# Reshaping a minibinder against a heme-binding protein

Our target is a heme-binding protein from Pseudomonadaceae: MGRGLLSGLWDVEAAIYTGPAPLEDRFQLGVQRTEAVLRAARAEAERNGWAVSIAVVDTTGEPLGLLKLDGSPPDSGRCAIRKAQQATAAEQCGLVDEASLMSGTRHLRYGADAIALYVEDRCIGAVAAHGVHRSEAAQVAHAGAEAVERAG

We start from this 67-residue minibinder: MLTYEEAKKLPKEERKKAYLEIAQARYEAEKARIKELTKNGGTDEEFANAYHLKYHLGRLLRKIKRQ

Predicted complex (target, then binder):
Amino acid sequence: MGRGLLSGLWDVEAAIYTGPAPLEDRFQLGVQRTEAVLRAARAEAERNGWAVSIAVVDTTGEPLGLLKLDGSPPDSGRCAIRKAQQATAAEQCGLVDEASLMSGTRHLRYGADAIALYVEDRCIGAVAAHGVHRSEAAQVAHAGAEAVERAG
Amino acid sequence: MLTYEEAKKLPKEERKKAYLEIAQARYEAEKARIKELTKNGGTDEEFANAYHLKYHLGRLLRKIKRQ
């Protein structure tokens, strides 16, 4: 059986895999975290009988996942995505700072129904919900955010 | 309790405790604000401010405690 085929091509692929250290991977939102966020937010919405759309985006605003629950209003998926994109953009602009938090003089660019997702001090993306009253959507989004966050 | 501007003037070693007290008080105030808005109603802006301030103050508290 002949084997001397194409052995040189695999050397190029080995060089490609010298990517970032594992530490940076823990700051990636990724599909598993996205599913965890959506699952927790959906469970909160279902517990309360709320028909919403729930969207997760990364730090660039790229949609990573969307659940449009049955009965949610028309266009609510696009609205949830837009709200999550606004949240992640606001966090990258540095609008949240220590002085503003301590004095309570912050002006916000996005509503309560979106929340940035953090691992330690790093924003990794955002989640938002849309289709019900703002306090209800906020409760859904925050339940999703807790699936990523750790106490401490 | 000091204001944030007063706490910034403290010697470096004393700032952590002052910052924790201010941030904790602000955090509890925003938690109470959310309860009030939920019970009595509020505008979109009022809810957004309270939720986001509470969330980021919680993150700030954890950050200060790690220092």

Let's look at the site. The binder's third helix lies along target residues that include L101, L108, I115, Y118 and H142, with charged R106 and R134 nearby. Its first two helices gather around target M102.

Every structure and binding effect here is a computed prediction, not a laboratory measurement. Each round mutates the reference, our best design so far, and is judged against it.

## Round 1: R59F/R66P

The R59F/R66P variant is predicted to lose affinity. Binder R59 rests against target Y118, and R66 grazes target D121, but the variant has no reliable pose for comparison. Proline may disturb the end of helix 3, though we cannot separate the mutations. We keep the starting design.

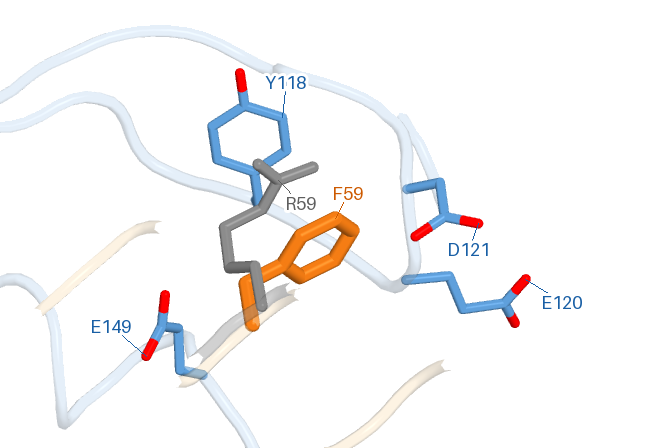
R59F laid onto the earlier pose near target Y118 and D121, with old side chains gray, new ones orange and target residues blue. Only one of the repeated predictions is pictured each time, with dashes for its possible hydrogen bonds; a bond that most other predictions lack is treated as absent in the text.

## Round 2: H52N/H56Q/R59V

The predicted effect of H52N/H56Q/R59V on binding is a large improvement. In helix 3, Q56 keeps the histidine's contacts with target L101 and Y118 and adds hydrogen bonds to target E91, R106 and Y110. V59 touches target V96 as well as Y118, while N52 retains only target L108.

A flexible amide plausibly suits those polar partners, and valine the nonpolar patch, but the credit is shared. This becomes the reference.

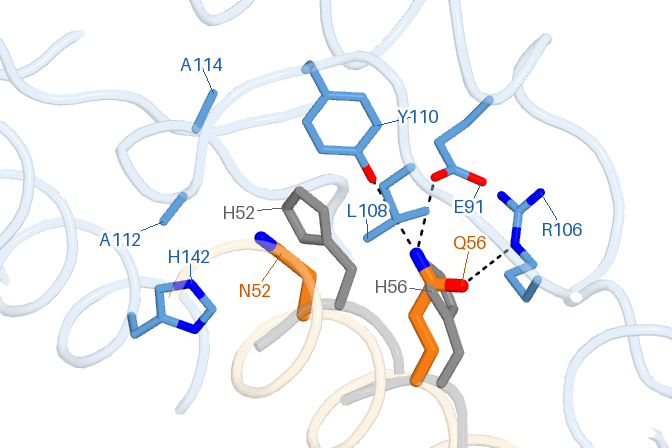
H52N and H56Q with target E91, R106, L108 and Y110.

## Round 3: Y19F/R26N

For Y19F/R26N, the affinity prediction is an improvement over the reference. Both mutations sit in helix 2. F19 meets target M102 as tyrosine does. R26 hydrogen-bonds to the backbone of target L101, and the shorter N26 bonds to the backbones of both L101 and M102. A compact amide may fit this helix end better. We carry both forward.

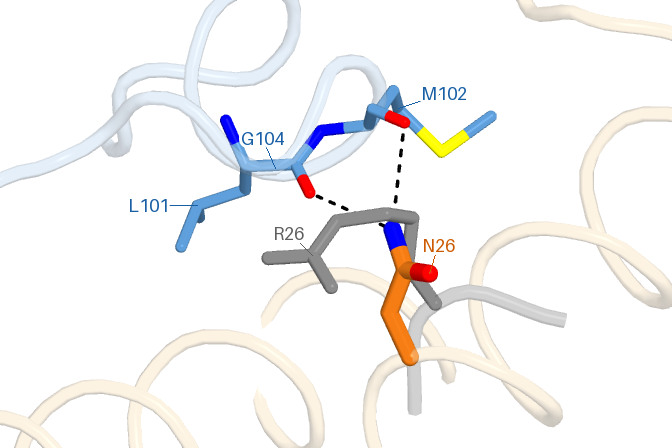
R26N beside target L101, M102 and G104.

## Round 4: L53Y/Q56H/K63R

Introduced together, L53Y/Q56H/K63R are predicted to impair binding severely. Y53 adds hydrogen bonds to the target backbone around L101. However, H56 loses glutamine's bond to target R106, and R63 loses lysine's salt bridges to target E98 and D121. Binder N52 also loses contacts. The losses seem to outweigh the additions, and the reference stands.

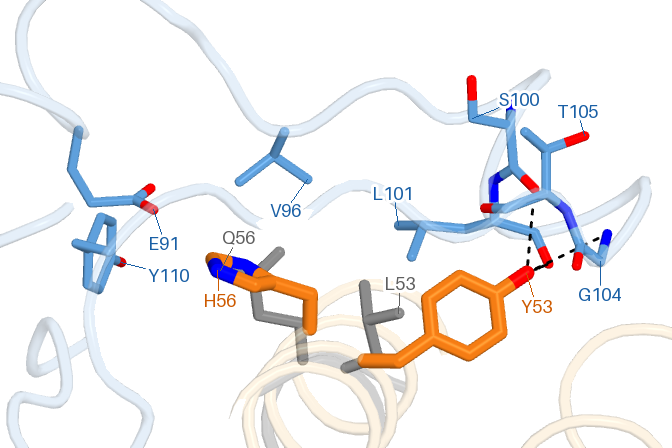
Q56H and L53Y with target E91, S100, L101 and G104.

## Round 5: Y51L/Y55F/L57F

The Y51L/Y55F/L57F variant is expected to lose much of its affinity. L51 still meets target A138, Q139 and H142, and F57 still meets target L101. But F55, lacking a hydroxyl, loses tyrosine's hydrogen bond to the backbone of target Y118. Binder N26 and N52 lose their backbone bonds too, so polar anchoring may be what suffers. We discard it.

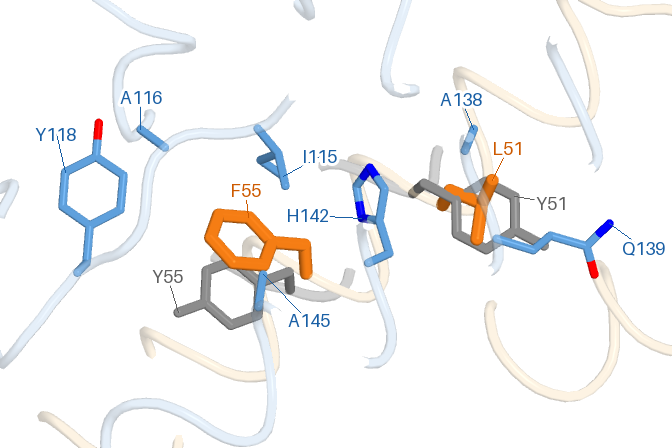
Y55F and Y51L with target I115, Y118, A138 and H142.

## Round 6: N52H/L60M/R66E

The computed effect of N52H/L60M/R66E on binding is a large reduction. In the current reference, N52 hydrogen-bonds to the backbone of target A114. Histidine loses that bond while gaining one to target R106. M60 keeps leucine's partners, and E66 leaves target E120, perhaps through charge repulsion. The pose shifts, taking binder V59 away from target V96 and Y118. The reference stays.

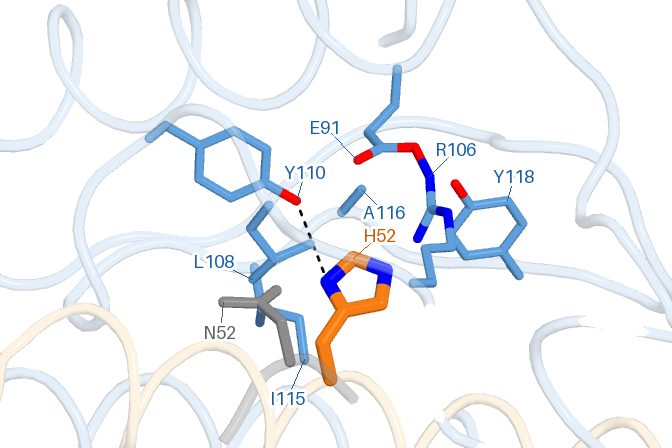
N52H among target R106, L108, Y110 and I115.

## Round 7: N49Y/N52L/Q56M

For N49Y/N52L/Q56M, we get a steep predicted decline in affinity. These amides hydrogen-bond to the target: N49 to H107 and L108, N52 to Y110 and A114, and Q56 to E91 and R106. Their replacements still touch the target but make none of those bonds. Nonpolar contact seems a poor substitute here, so we keep the amides.

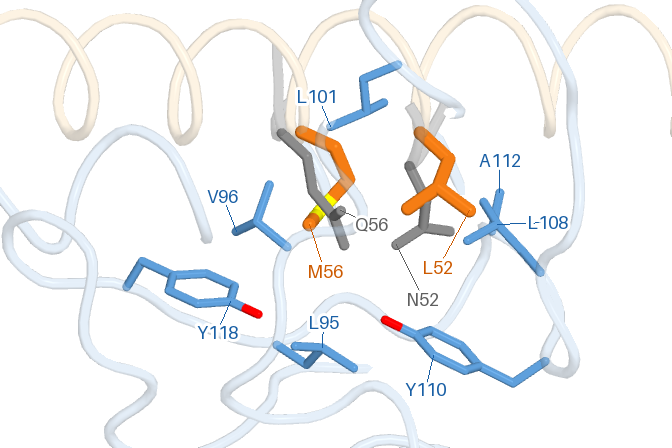
Q56M and N52L with target L101, L108, A112 and Y118.

## Round 8: Y51H/L53I/K63Y

In this binder, Y51H/L53I/K63Y are predicted to weaken binding greatly. Y51 spans target A138, Q139 and H142, whereas the smaller histidine only brushes H142. I53 keeps leucine's contact with target R106. Y63 reaches target L6 but, being uncharged, gives up the salt bridges to target E98 and D121. Either loss could matter, and we keep the reference.

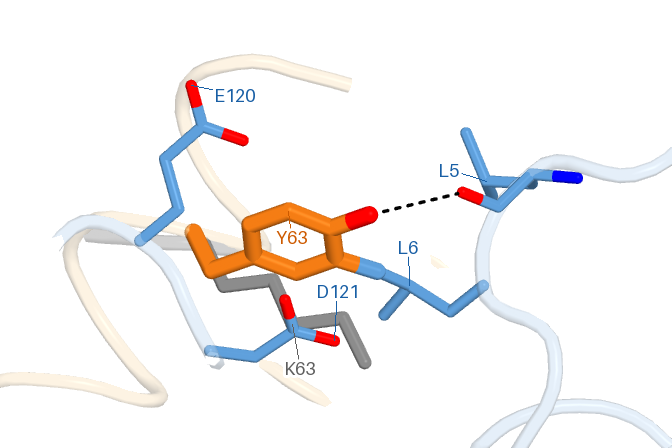
K63Y near target L6, E120 and D121, with the old binder laid onto the new pose.

## Round 9: D44E/L53D/Q56I

The D44E/L53D/Q56I variant is predicted to bind far more weakly. In the reference, D44 pairs with target R134, L53 leans on target R106, and Q56 hydrogen-bonds to target E91 and R106. Isoleucine cannot make those side-chain bonds, but with no dependable pose for the variant, the cause remains open. We set it aside.

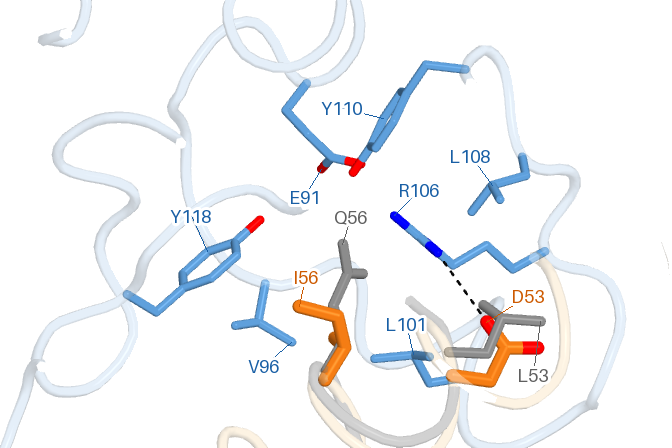
Q56I and L53D with target E91, L101 and R106.

## Round 10: I22L/Q56M/L57V

The modelled effect of I22L/Q56M/L57V on binding is a large reduction. L22 and V57 preserve the contacts with target M102 and L101, respectively. Methionine at 56 again drops the hydrogen bonds to target E91 and R106, and binder V59 again loses target V96. The repetition casts suspicion on Q56M without isolating it. The reference holds.

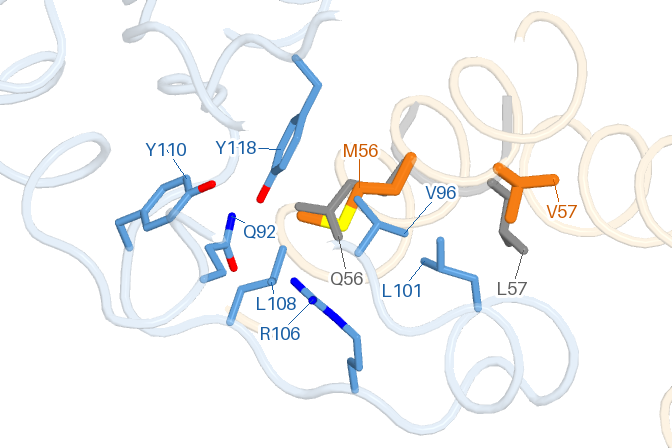
Q56M and L57V with target V96, L101, R106 and Y118.

## Round 11: F47I/N49Q/K54L

For F47I/N49Q/K54L, the computed affinity improves on the reference. I47 keeps the contact with target S135. Q49 trades hydrogen bonds for contact with target L108 and A112. L54 lies against target H142, giving up lysine's hydrogen bond to it and salt bridge to target E146.

Meanwhile, binder D44 and Y51 gain hydrogen bonds to target S135 and Q139, suggesting that helix 3 settles better there. This is our new reference.

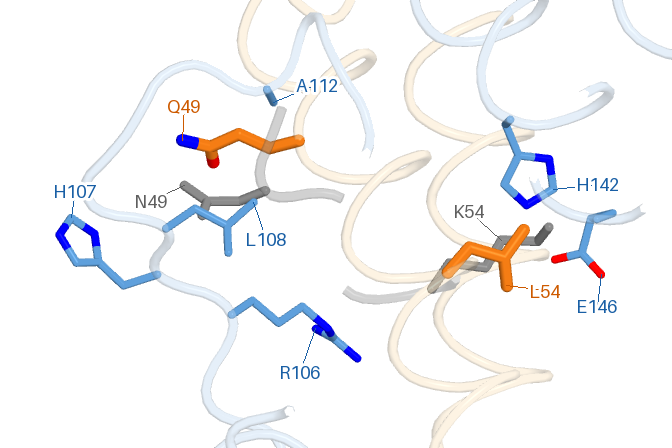
N49Q and K54L with target L108, A112, H142 and E146.

## Round 12: Y4F/A48K/N52R

When introduced, Y4F/A48K/N52R are expected to impair binding sharply. F4, in helix 1, retains target A99 and M102. K48 swaps alanine's contact with target A112 for a salt bridge to target D113, but brings its charge close to target R134. R52 loses asparagine's bonds to the backbone of target A112 and A114. Long cations may fit this loop poorly, and we drop the variant.

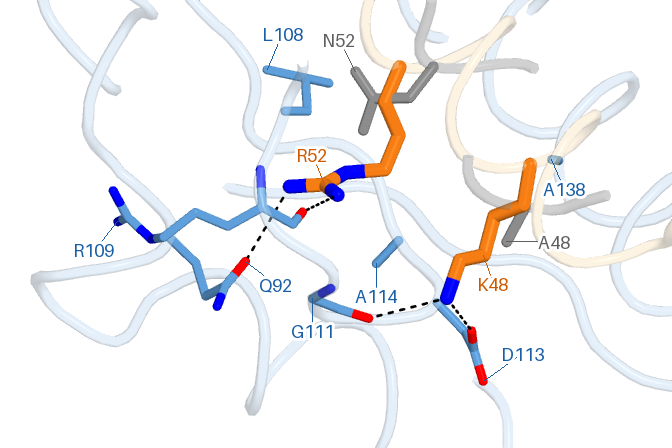
N52R and A48K with target L108, G111, D113 and A114.

## Round 13: I47Q/L57F/V59M

The I47Q/L57F/V59M variant is predicted to lose a great deal of affinity. Q47 and F57 keep their respective target partners, S135 and L101. M59 holds target Y118 but loses V96, and binder A48, K63 and R66 each shed contact. These modest changes don't fully explain so large a drop. The reference remains.

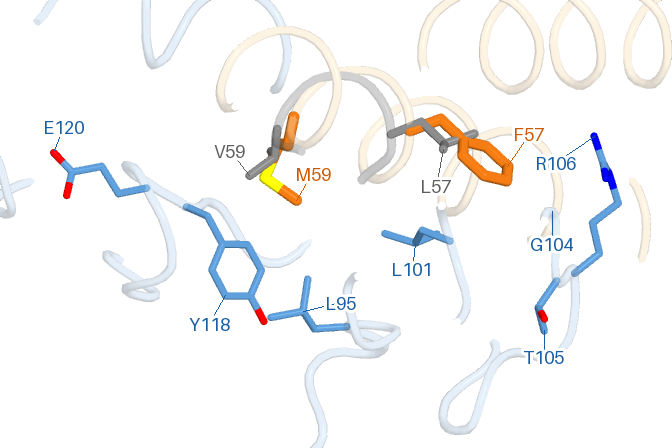
V59M and L57F with target L95, L101 and Y118.

## Round 14: L53E/Y55R

The expected effect of L53E/Y55R on binding is a large reduction. You might picture E53 pairing with target R106, yet it only skims the residue that leucine rests on. Y55 contacts target I115, L117, A145 and E146 and bonds to the Y118 backbone, while arginine retains just I115. Losing that broad aromatic contact is a likely cost. We keep the reference.

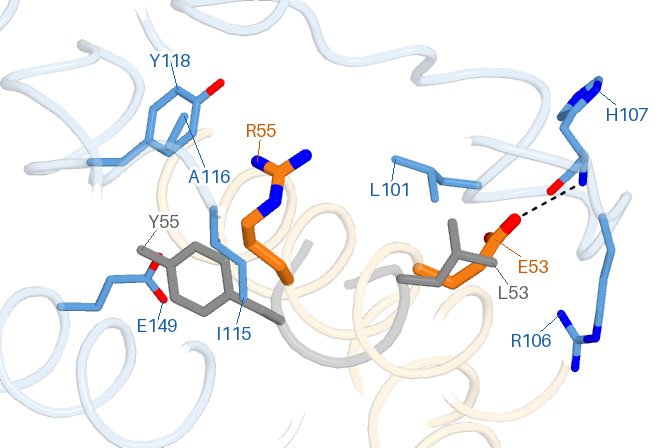
Y55R and L53E with target R106, I115 and Y118.

## Round 15: N52W/V59F

For N52W/V59F, predicted affinity shows no real departure from the reference. W52 gives up asparagine's backbone bonds but spreads across target V96, H107, R109 and A112. F59 leaves V96, keeps target Y118, and adds target L95 and E149. New surface contact may offset the lost bonds. With no clear gain, we retain the reference.

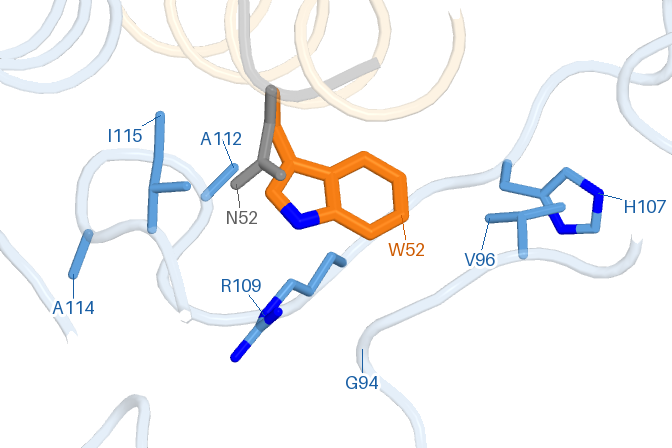
N52W among target V96, H107, R109 and A112.

## Round 16: Y4L/Q49R/Q56E

Added to the reference, Y4L/Q49R/Q56E are predicted to weaken binding greatly. L4 keeps target M102 but loses A99. R49 exchanges target A112 for a bond to the Y110 backbone, and E56 gains a salt bridge with target R109. However, binder Y51 and N52 lose their bonds to target Q139 and A114. The new pairings apparently don't compensate, and we move on without them.

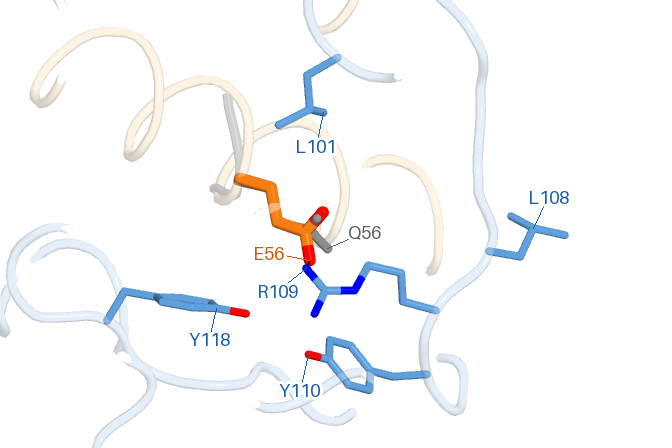
Q56E with target L101, L108 and R109.

## Round 17: Y4L/N26K/Y51E

The Y4L/N26K/Y51E variant is expected to lose affinity heavily. It replaces Y4 beside target M102, N26 at the backbone of target L101 and M102, and Y51 against target Q139 and H142. No trustworthy pose emerges, so we can only suspect that disturbing all three helices is too much. The reference stands.

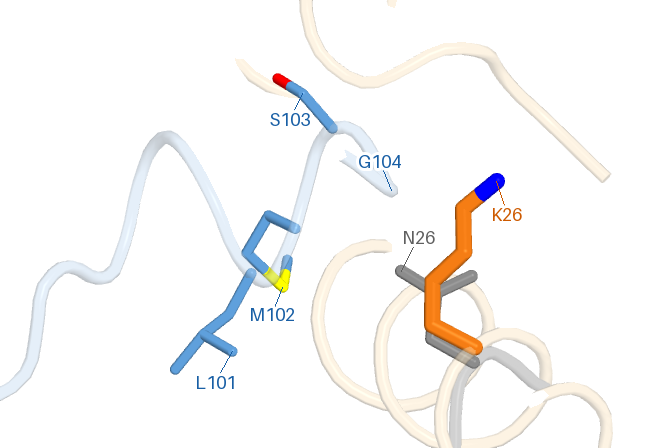
N26K laid onto the earlier pose beside target L101 and M102.

## Round 18: Y4F/N52H/V59R

The predicted effect of Y4F/N52H/V59R on binding is a large reduction. F4 keeps tyrosine's partners. H52 touches target Y110 and A112 but makes neither of asparagine's backbone bonds. R59 bonds to the backbone of target E120 and loses V96. Restoring these starting residues seems to undo a useful fit, so we keep the reference.

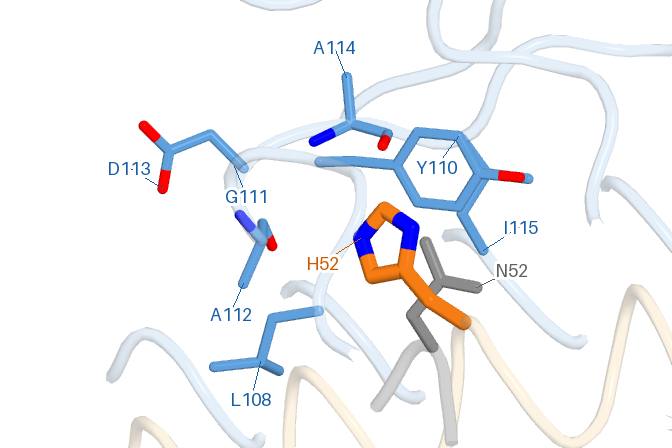
N52H with target Y110, A112 and A114.

## The resulting design

The best design comes from round 11: MLTYEEAKKLPKEERKKAFLEIAQANYEAEKARIKELTKNGGTDEEIAQAYNLLYQLGVLLRKIKRQ

It carries Y19F/R26N/F47I/N49Q/H52N/K54L/H56Q/R59V. It is predicted to bind far better than the start, with a confidently modelled interface.

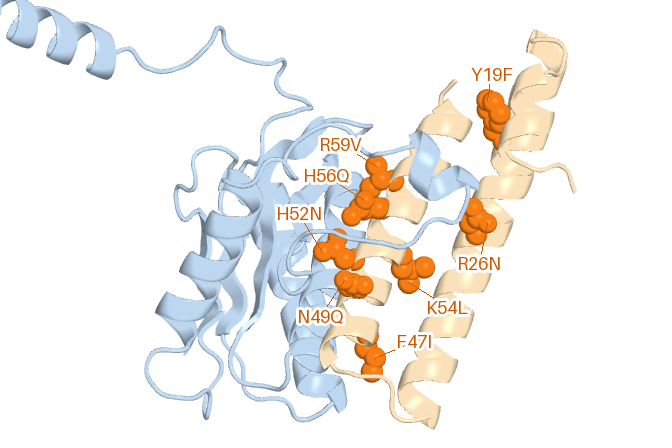
The final complex, with the target pale blue, the binder pale orange and changed side chains as orange spheres.

## What this target wants

The predictions favor nonpolar contact around target L101 and M102, supplied by binder Y4, F19, I22, L57 and L60. They favor tyrosines at binder 51 and 55, combining broad contact with hydrogen bonds to target Q139 and the Y118 backbone. Leucines at 53 and 54 rest against target R106 and H142, and valine at 59 bridges target V96 and Y118.

Small amides at binder 26 and 52 suit the exposed target backbone, although tryptophan at 52 is tolerated alongside F59. Glutamine is favored at 56, even though its earlier hydrogen bonds are absent from the final model. At the edge, binder K63 pairs with target E98 and D121.

The predictions discourage replacing Y51, L53, Y55, Q56 or K63, and adding charge at binder 48, 52 or 53. A new salt bridge is no guarantee of a predicted gain. Since every round changes several residues, these preferences rest on combinations and remain inferences for any single position.